The target is large ribosomal subunit protein bL21c from Guillardia theta.

Target sequence: MKYAIIEASGKQFWVEPGRFYDFNSLNVEPGDKIALTRVLLINDNGNITVGKPCLDNVKVEATVLGHLRGQKVTVYKMQPKKKTRKKQGHRTNLTRLLIDNIIN

Starting nanobody sequence: DVQLVESGGGLVQAGGSLRLSCAASGFTVRDSTMYWGRQAPGKGREWVSGITTGRGNKAYASSVKGRFTISRDNAKNTLYLQMNNLKPEDTALYYCAKMNPYYDGSDYWGQGTQVTVSS

The predicted pose of the binder on its target:
């Protein structure tokens, strides 16, 4: 079993080759090949190596599969006068990455 | 309704070839990222190959690169997987999938077609 723990956008992800995961939106296009370099830990068939904080000689190669959009979430800001409302729309935007390989 | 129907599986000798088809309905294959996965008995699902929306950039798992080719026919709304130089370890249930562009939903899957490679 080979896996890595990576950090992206302040979140940690447990990733394995051949699986896909959804990250905070990245400025990339479907089909792009990218590398994730903030690797905190790798397990290579029971051989665990921990970074301080990152492993400099490890990278995670990934292929962009596409982007995902969440449902629009309406946020109301209530004022002391109940007749005043400010409506704000927010969406969760994600980029799906297929983990191709963990290079160490 | 999204439907994916796989076909073209069967029994083949090692070194042989098969072409899998995935007939899609309820959406346009060009407008979606689509992929093939497989599951061998007693093992987890393995991603095999994908083709992205739009221009159709292709990706392959390292275990099949150079032997398998993904393609689509937009006029027939069909996804294909050409499998050459088959090995016994390629024996699995092969399924076609469509990426769901909304993160709170599951991807869409077909029921799969069995590929068995004898040594």
């Amino acid at each position: 079993m080979k896996y890595a723990i990576i950090e992206a956008s302040g979140k940690q992800f447990w990733v394995e080759p051949g699986r896909f995961y959804d990250f905070n939106s990245l400025n990339v296009e479907p089909g792009d090949k990218i590398a994730l370099t903030r690797v905190l830990l790798i397990n290579d068939n029971g051989n665990i190596t921990v970074g301080k904080p990152c492993l400099d000689n490890v990278k995670v190669e990934a292929t962009v599969l596409g982007h995902l959009r969440g449902q629009k979430v309406t946020v109301y800001k209530m004022q002391p006068k109940k007749k005043t409302r400010k409506k704000q729309g927010h969406r969760t935007n994600l980029t799906r990455l297929l983990i191709d390989n963990i290079i160490n | 309704d999204v439907q994916l129907v796989e076909s073209g599986g069967g029994l083949v000798q090692a070194g042989g070839s098969l072409r899998l088809s995935c007939a899609a309905s309820g959406f346009t294959v060009r407008d979606s990222t689509m992929y093939w996965g497989r599951q061998a008995p007693g093992k987890g699902r393995e991603w095999v190959s994908g083709i992205t929306t739009g221009r159709g950039n292709k990706a392959y798992a390292s275990s099949v690169k150079g032997r398998f080719t993904i393609s689509r026919d937009n006029a027939k709304n069909t996804l294909y997987l050409q499998m050459n130089n088959l090995k016994p370890e390629d024996t699995a249930l092969y399924y076609c999938a469509k990426m769901n562009p909304y993160y709170d939903g599951s991807d869409y899957w077909g029921q799969g077609t069995q590929v068995t490679v004898s040594s």

None of these binders has been made or tested, and all structures and binding outcomes are computed predictions.

## Round 1: M99N and Y102D

The first round tries M99N with Y102D, and predicted binding drops sharply. In the starting design, our first template, CDR3 residue M99 rests against the target's L65, G66, L68 and R96, while Y102 only grazes the target. The variant cannot be placed reliably. Losing methionine's hydrophobic contact is a plausible cause, but the two swaps cannot be separated.

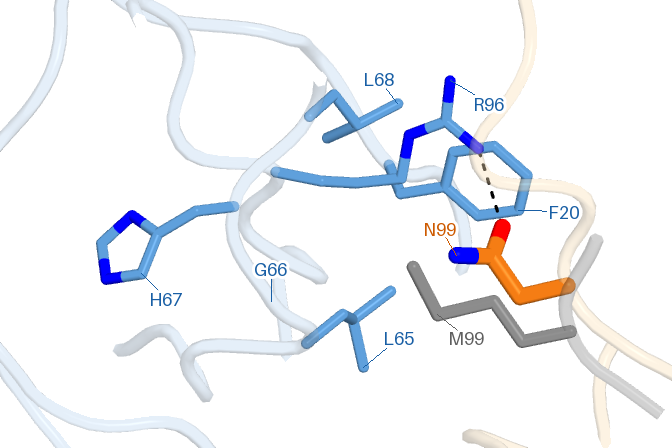
M99N, with the old side chain gray, the new one orange, and target residues including L65, G66, L68 and R96 blue. These views use one predicted model apiece and draw its polar contacts as dashes; the text goes by what most predictions agree on, which may be fewer bonds.

## Round 2: T52E

For T52E, the computed result is a large loss of binding relative to the template. T52, in CDR2, sits against target P30, whereas the glutamate variant finds no convincing fit. This spot may lack room for a longer, charged side chain.

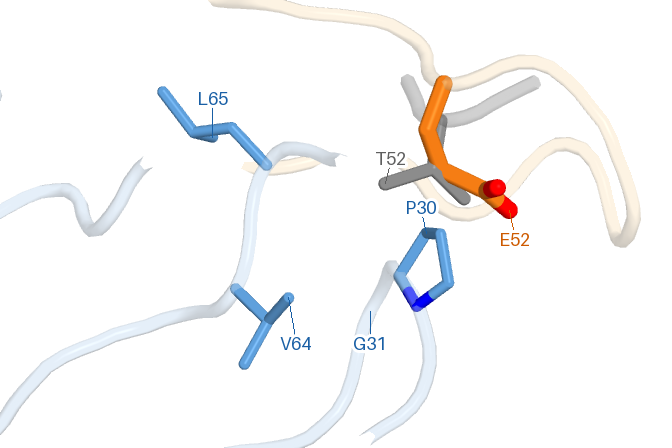
T52E beside target P30, G31 and L65.

## Round 3: Y103F and D107G

Y103F with D107G probably costs a great deal of affinity, going by the prediction. In the template's CDR3, Y103 touches target G70, T92 and L94, and D107 forms a salt bridge with target R96. Removing both hydroxyl and carboxylate leaves the binder's position uncertain, and either swap could be responsible.

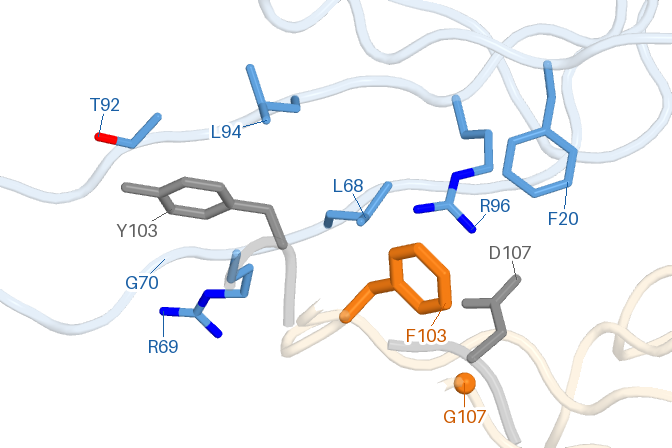
Y103F and D107G overlaid on the template's pose, with target G70, T92, L94 and R96.

## Round 4: N57Y and A59F

N57Y plus A59F versus the template: the predicted advantage goes to the variant. In CDR2, N57 touches only target G31, while Y57 also reaches target T63 and hydrogen-bonds to K33. Binder A59 hardly meets the target, but F59 covers its L65 and L98, a natural match for an aromatic ring.

Elsewhere, framework W47 gains a hydrogen bond to the target's G18 backbone, and binder R55 pairs with target D32. Binder M99 loses target L65 and R96, and the D107 salt bridge opens. Both swaps enter the template.

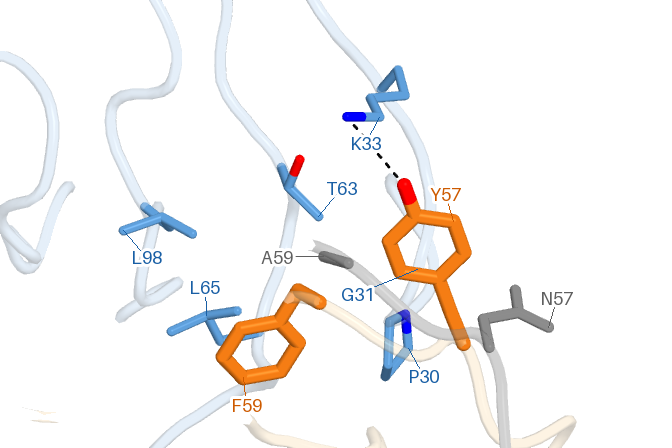
N57Y and A59F with target G31, K33, T63, L65 and L98.

## Round 5: T52L and R55W

With T52L and R55W, modelled binding is much weaker than in the template. There, T52 nestles against target P30 and L65, and R55 offsets the charge of target D32. The variant has no dependable arrangement, perhaps because the added bulk crowds CDR2.

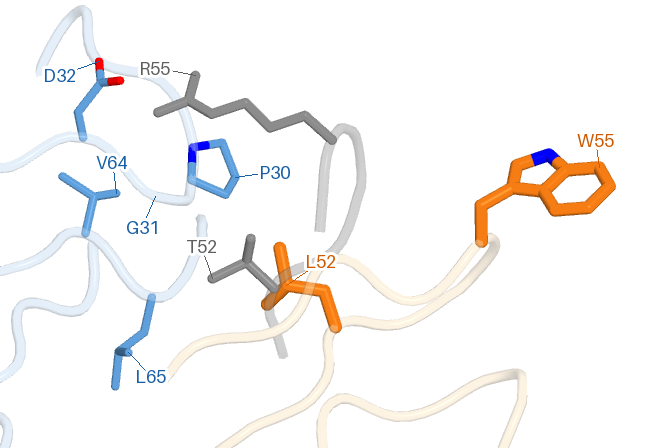
T52L and R55W near target P30, D32 and L65.

## Round 6: T33K and Y102R

What T33K and Y102R produce is far weaker predicted binding. The template's T33, in CDR1, hydrogen-bonds to the backbone of target L65, and its Y102 leans on target R69. The new contacts are unresolved. Lysine may be too long for that bond, or arginine may repel R69.

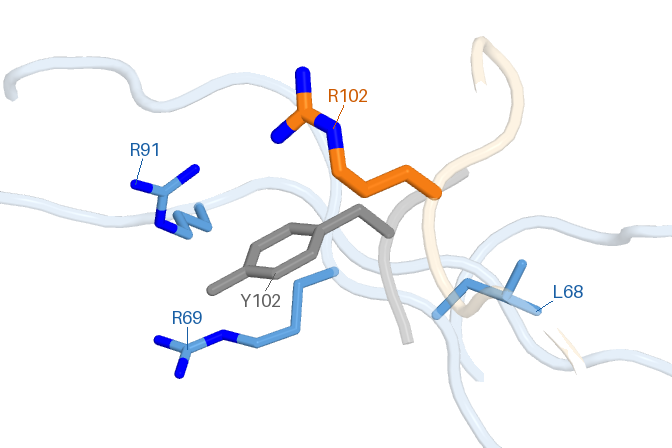
Y102R overlaid on the template's pose, near target L68, R69 and R91.

## Round 7: R55E and Y102K

This round tries R55E with Y102K, and binding drops in the model. The salt bridge to target D32 disappears, E55 finds no lasting partner, and K102 only skims target L68 and R69. Binder T53 also leaves target P30, although M99 and D107 regain target R96. Each swap puts a like charge near a former partner, which may explain the loss.

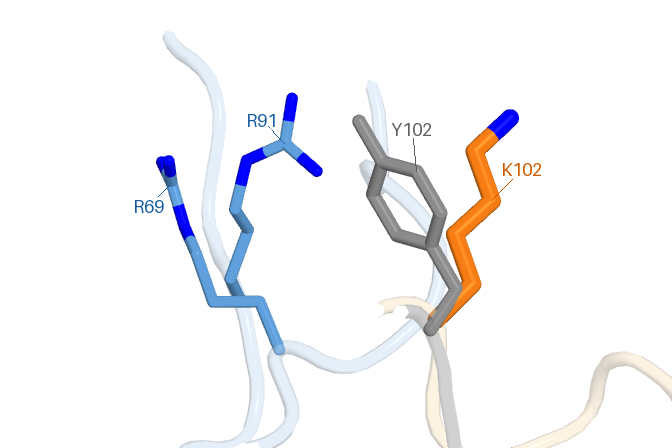
Y102K with target R69 and R91.

## Round 8: P101D and D107E

For P101D with D107E, the result is a predicted gain in binding over the template. CDR3 position 101 keeps its backbone hydrogen bond to target R69. Where D107 scarcely reaches target R96, the longer E107 forms a salt bridge.

Binder W47, F59 and M99 add contacts with target G18, F20 and R96 respectively, while Y103 loses target L68. The extra reach may help, though neither swap is tested alone. Both are carried forward.

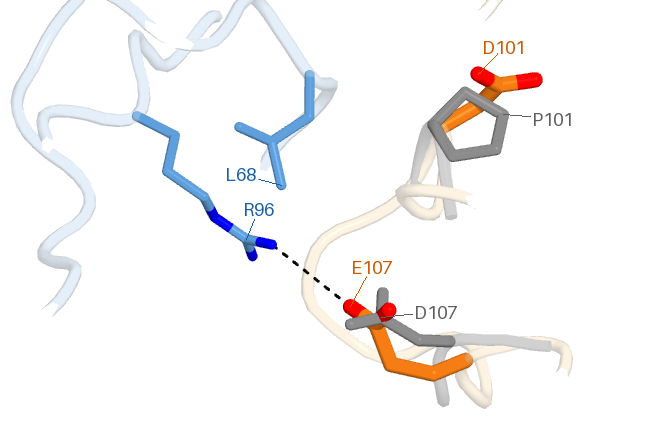
P101D and D107E with target L68 and R96.

## Round 9: Y57T

The computed read on Y57T is a probable gain in affinity. Threonine gives up tyrosine's contacts with target K33 and T63, but stays against G31 and hydrogen-bonds to its backbone. Binder T52 now meets G31 too, and M99 trades target L68 for L65. A short hydroxyl side chain may let CDR2 sit more snugly. T57 joins the template.

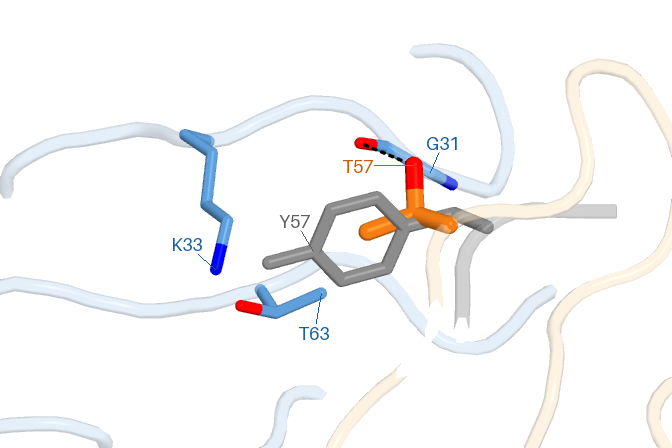
Y57T beside target G31, K33 and T63.

## Round 10: F59A and Y102G

F59A plus Y102G versus the template: a large predicted advantage to the template. F59 spans target F20, L65 and L98, but alanine keeps only L98. Glycine gives up most of the contact with target R69. Binder W47 and Y103 also lose hydrogen bonds to the target's backbone, and new contacts from Y35 and M99 apparently fail to compensate.

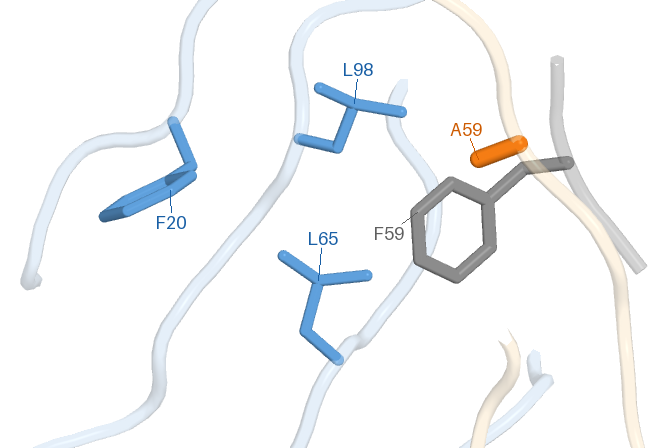
F59A with target F20, L65 and L98.

## Round 11: T53Y

In the T53Y variant, binding is expected to be weaker than in the template. Both side chains at this CDR2 position lie against target P30, so the contacts do not explain the loss.

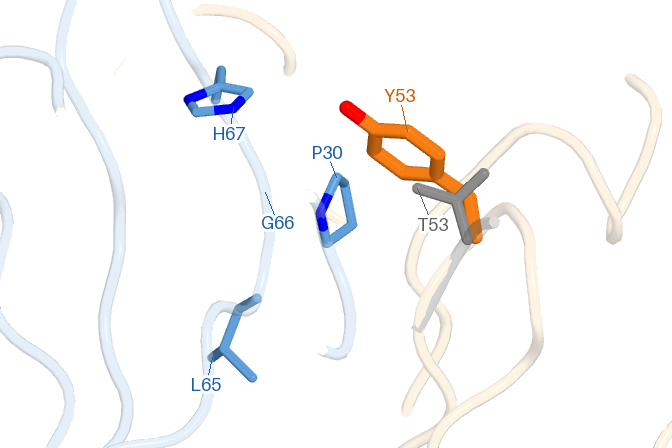
T53Y near target P30, L65 and H67.

## Round 12: F59A

What F59A produces alone is weaker modelled binding. Again position 59 loses target F20 and L65, and binder W47 lets go of target G18. This isolates the ring's contribution, probably as cover for a hydrophobic patch. The steeper fall in round 10 suggests that Y102G adds a cost there.

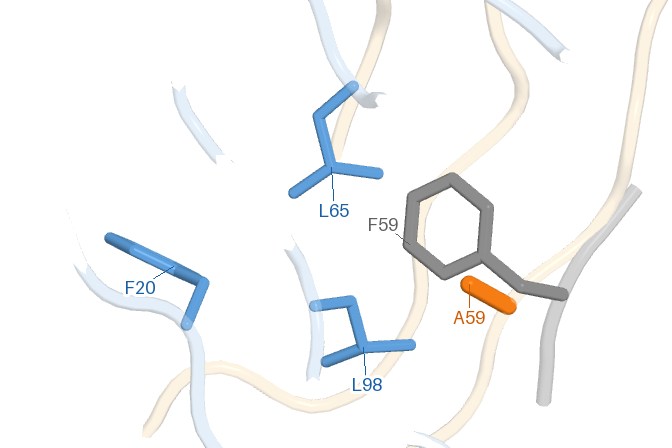
F59A facing target F20, L65 and L98.

## Round 13: D101T and D104E

This round tries D101T with D104E, and predicted binding holds steady. T101 keeps the bond to target R69, which needs only backbone atoms. In CDR3, D104 just brushes target Q71, whereas E104 forms a salt bridge with target R91. Meanwhile, binder Y103 loses target L94. An added salt bridge need not bring a net gain, and the template stays.

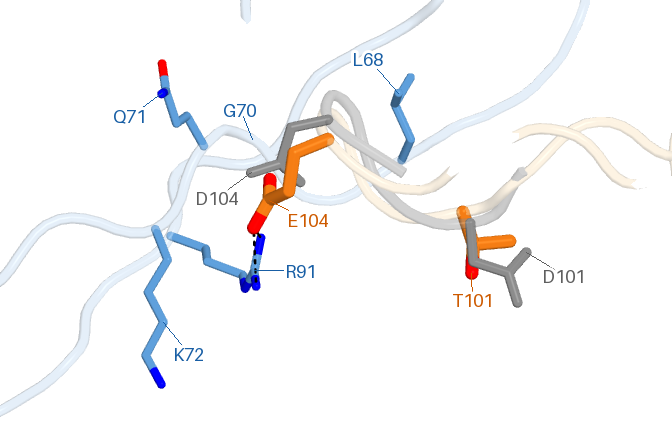
D104E and D101T with target L68, Q71 and R91.

## Round 14: T33Y

For T33Y, the computed result is a large loss of binding. The template's hydrogen bond to the target's L65 backbone gives way to an uncertain binding arrangement. As with lysine earlier, the side chain may be too large to sit so near that strand.

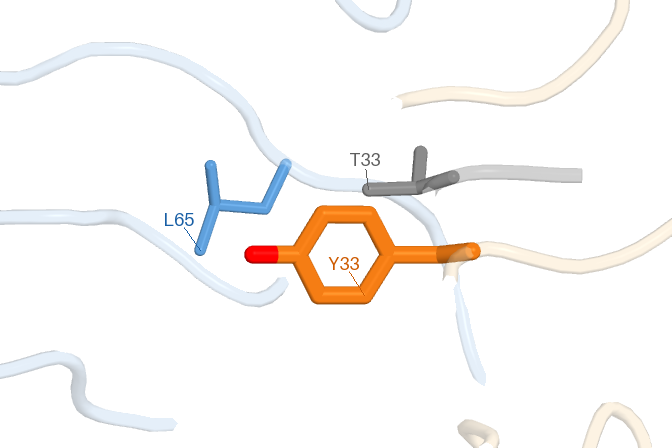
T33Y beside target L65.

## Round 15: R55K

R55K probably makes no real difference to affinity, according to the model. Lysine, also long and positive, reproduces arginine's contact with target G31 and its salt bridge to D32. The template keeps R55.

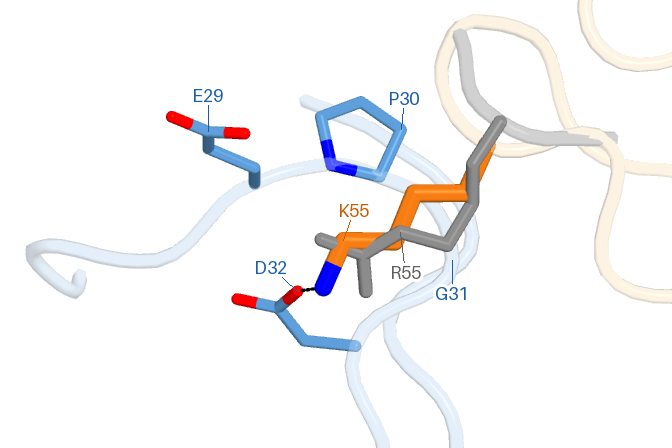
R55K with target G31 and D32.

## Round 16: T53Y and F59A

T53Y plus F59A versus the template: predicted binding strongly favors the template. Y53 still meets target P30, but A59 retains only a glancing contact with target L98. Binder W47 and T57 lose their hydrogen bonds to the target's backbone. Each swap is unfavorable alone, and their costs appear to accumulate.

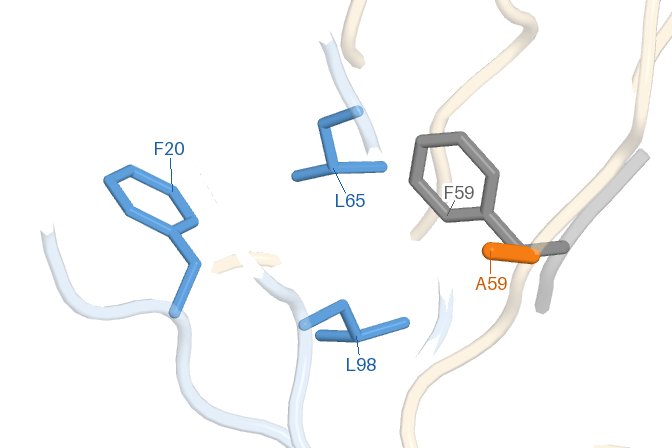
F59A near target F20, L65 and L98.

## Round 17: T52N and Y103Q

With T52N and Y103Q, modelled binding is far weaker than in the template. There, T52 fits among target P30, G31 and L65, while Y103 bonds to the target's R69 backbone and lies on G70 and L94. No trustworthy placement emerges for the variant. Earlier losses cast suspicion on position 52, though Y103Q may contribute.

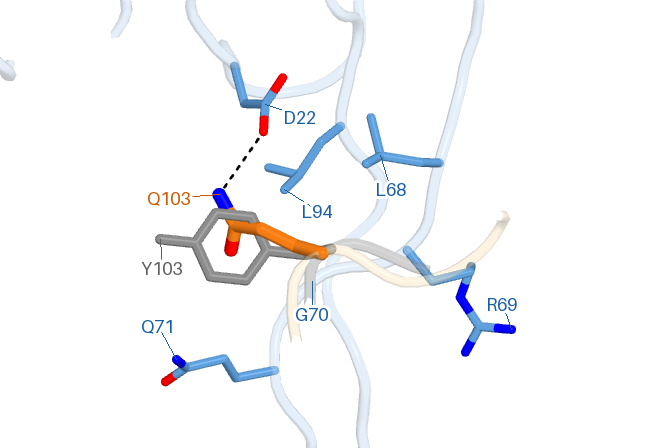
Y103Q with target R69, G70 and L94.

## Round 18: R55Q and Y103D

What R55Q and Y103D produce is essentially unaltered predicted binding. Q55 replaces the salt bridge with hydrogen bonds to target D32 and the P30 backbone. D103 keeps tyrosine's contacts and adds a hydrogen bond to the target's Q71 backbone, but sits near the like charge of target D22. Gains and costs may cancel, and the template is unchanged.

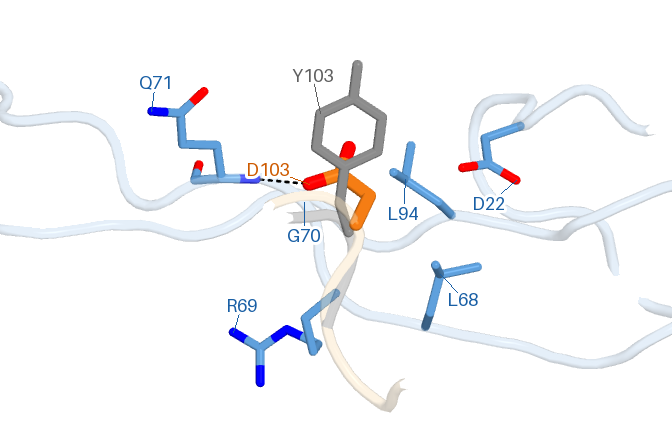
Y103D with target D22, R69, Q71 and L94.

## The final design

The best design is the round 9 template, which carries N57T, A59F, P101D and D107E relative to the start. It is predicted to bind far better than the starting nanobody, with moderate confidence in the modelled interface.

Final sequence: DVQLVESGGGLVQAGGSLRLSCAASGFTVRDSTMYWGRQAPGKGREWVSGITTGRGTKFYASSVKGRFTISRDNAKNTLYLQMNNLKPEDTALYYCAKMNDYYDGSEYWGQGTQVTVSS

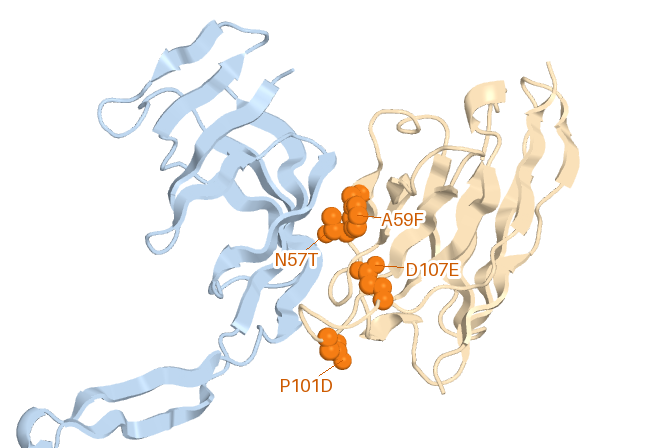
The final complex, with the target pale blue, the binder pale orange and the side chains that differ from the start as orange spheres.

## What the predictions favor

The predictions favor phenylalanine at binder position 59, working with W47 over the target's hydrophobic F20, L65 and L98 patch. They also favor compact threonines at binder positions 33, 52, 53 and 57, close against target P30, G31 and L65. Binder position 55 suits a hydrogen-bond donor facing target D32: arginine, lysine or, in one paired swap, glutamine.

In CDR3, the favored arrangement has M99 against target L65 and G66, Y102 on target R69, and E107 reaching target R96, although E107's gain is seen only together with D101. Binder positions 101 and 103 hold target R69 through their backbones and tolerate some side-chain changes.

The predictions argue against larger side chains at binder positions 33, 52 and 53, and against removing the ring at 59. Less certainly, since the evidence comes from paired swaps, they also disfavor an acid at 55 and replacing M99 or Y102.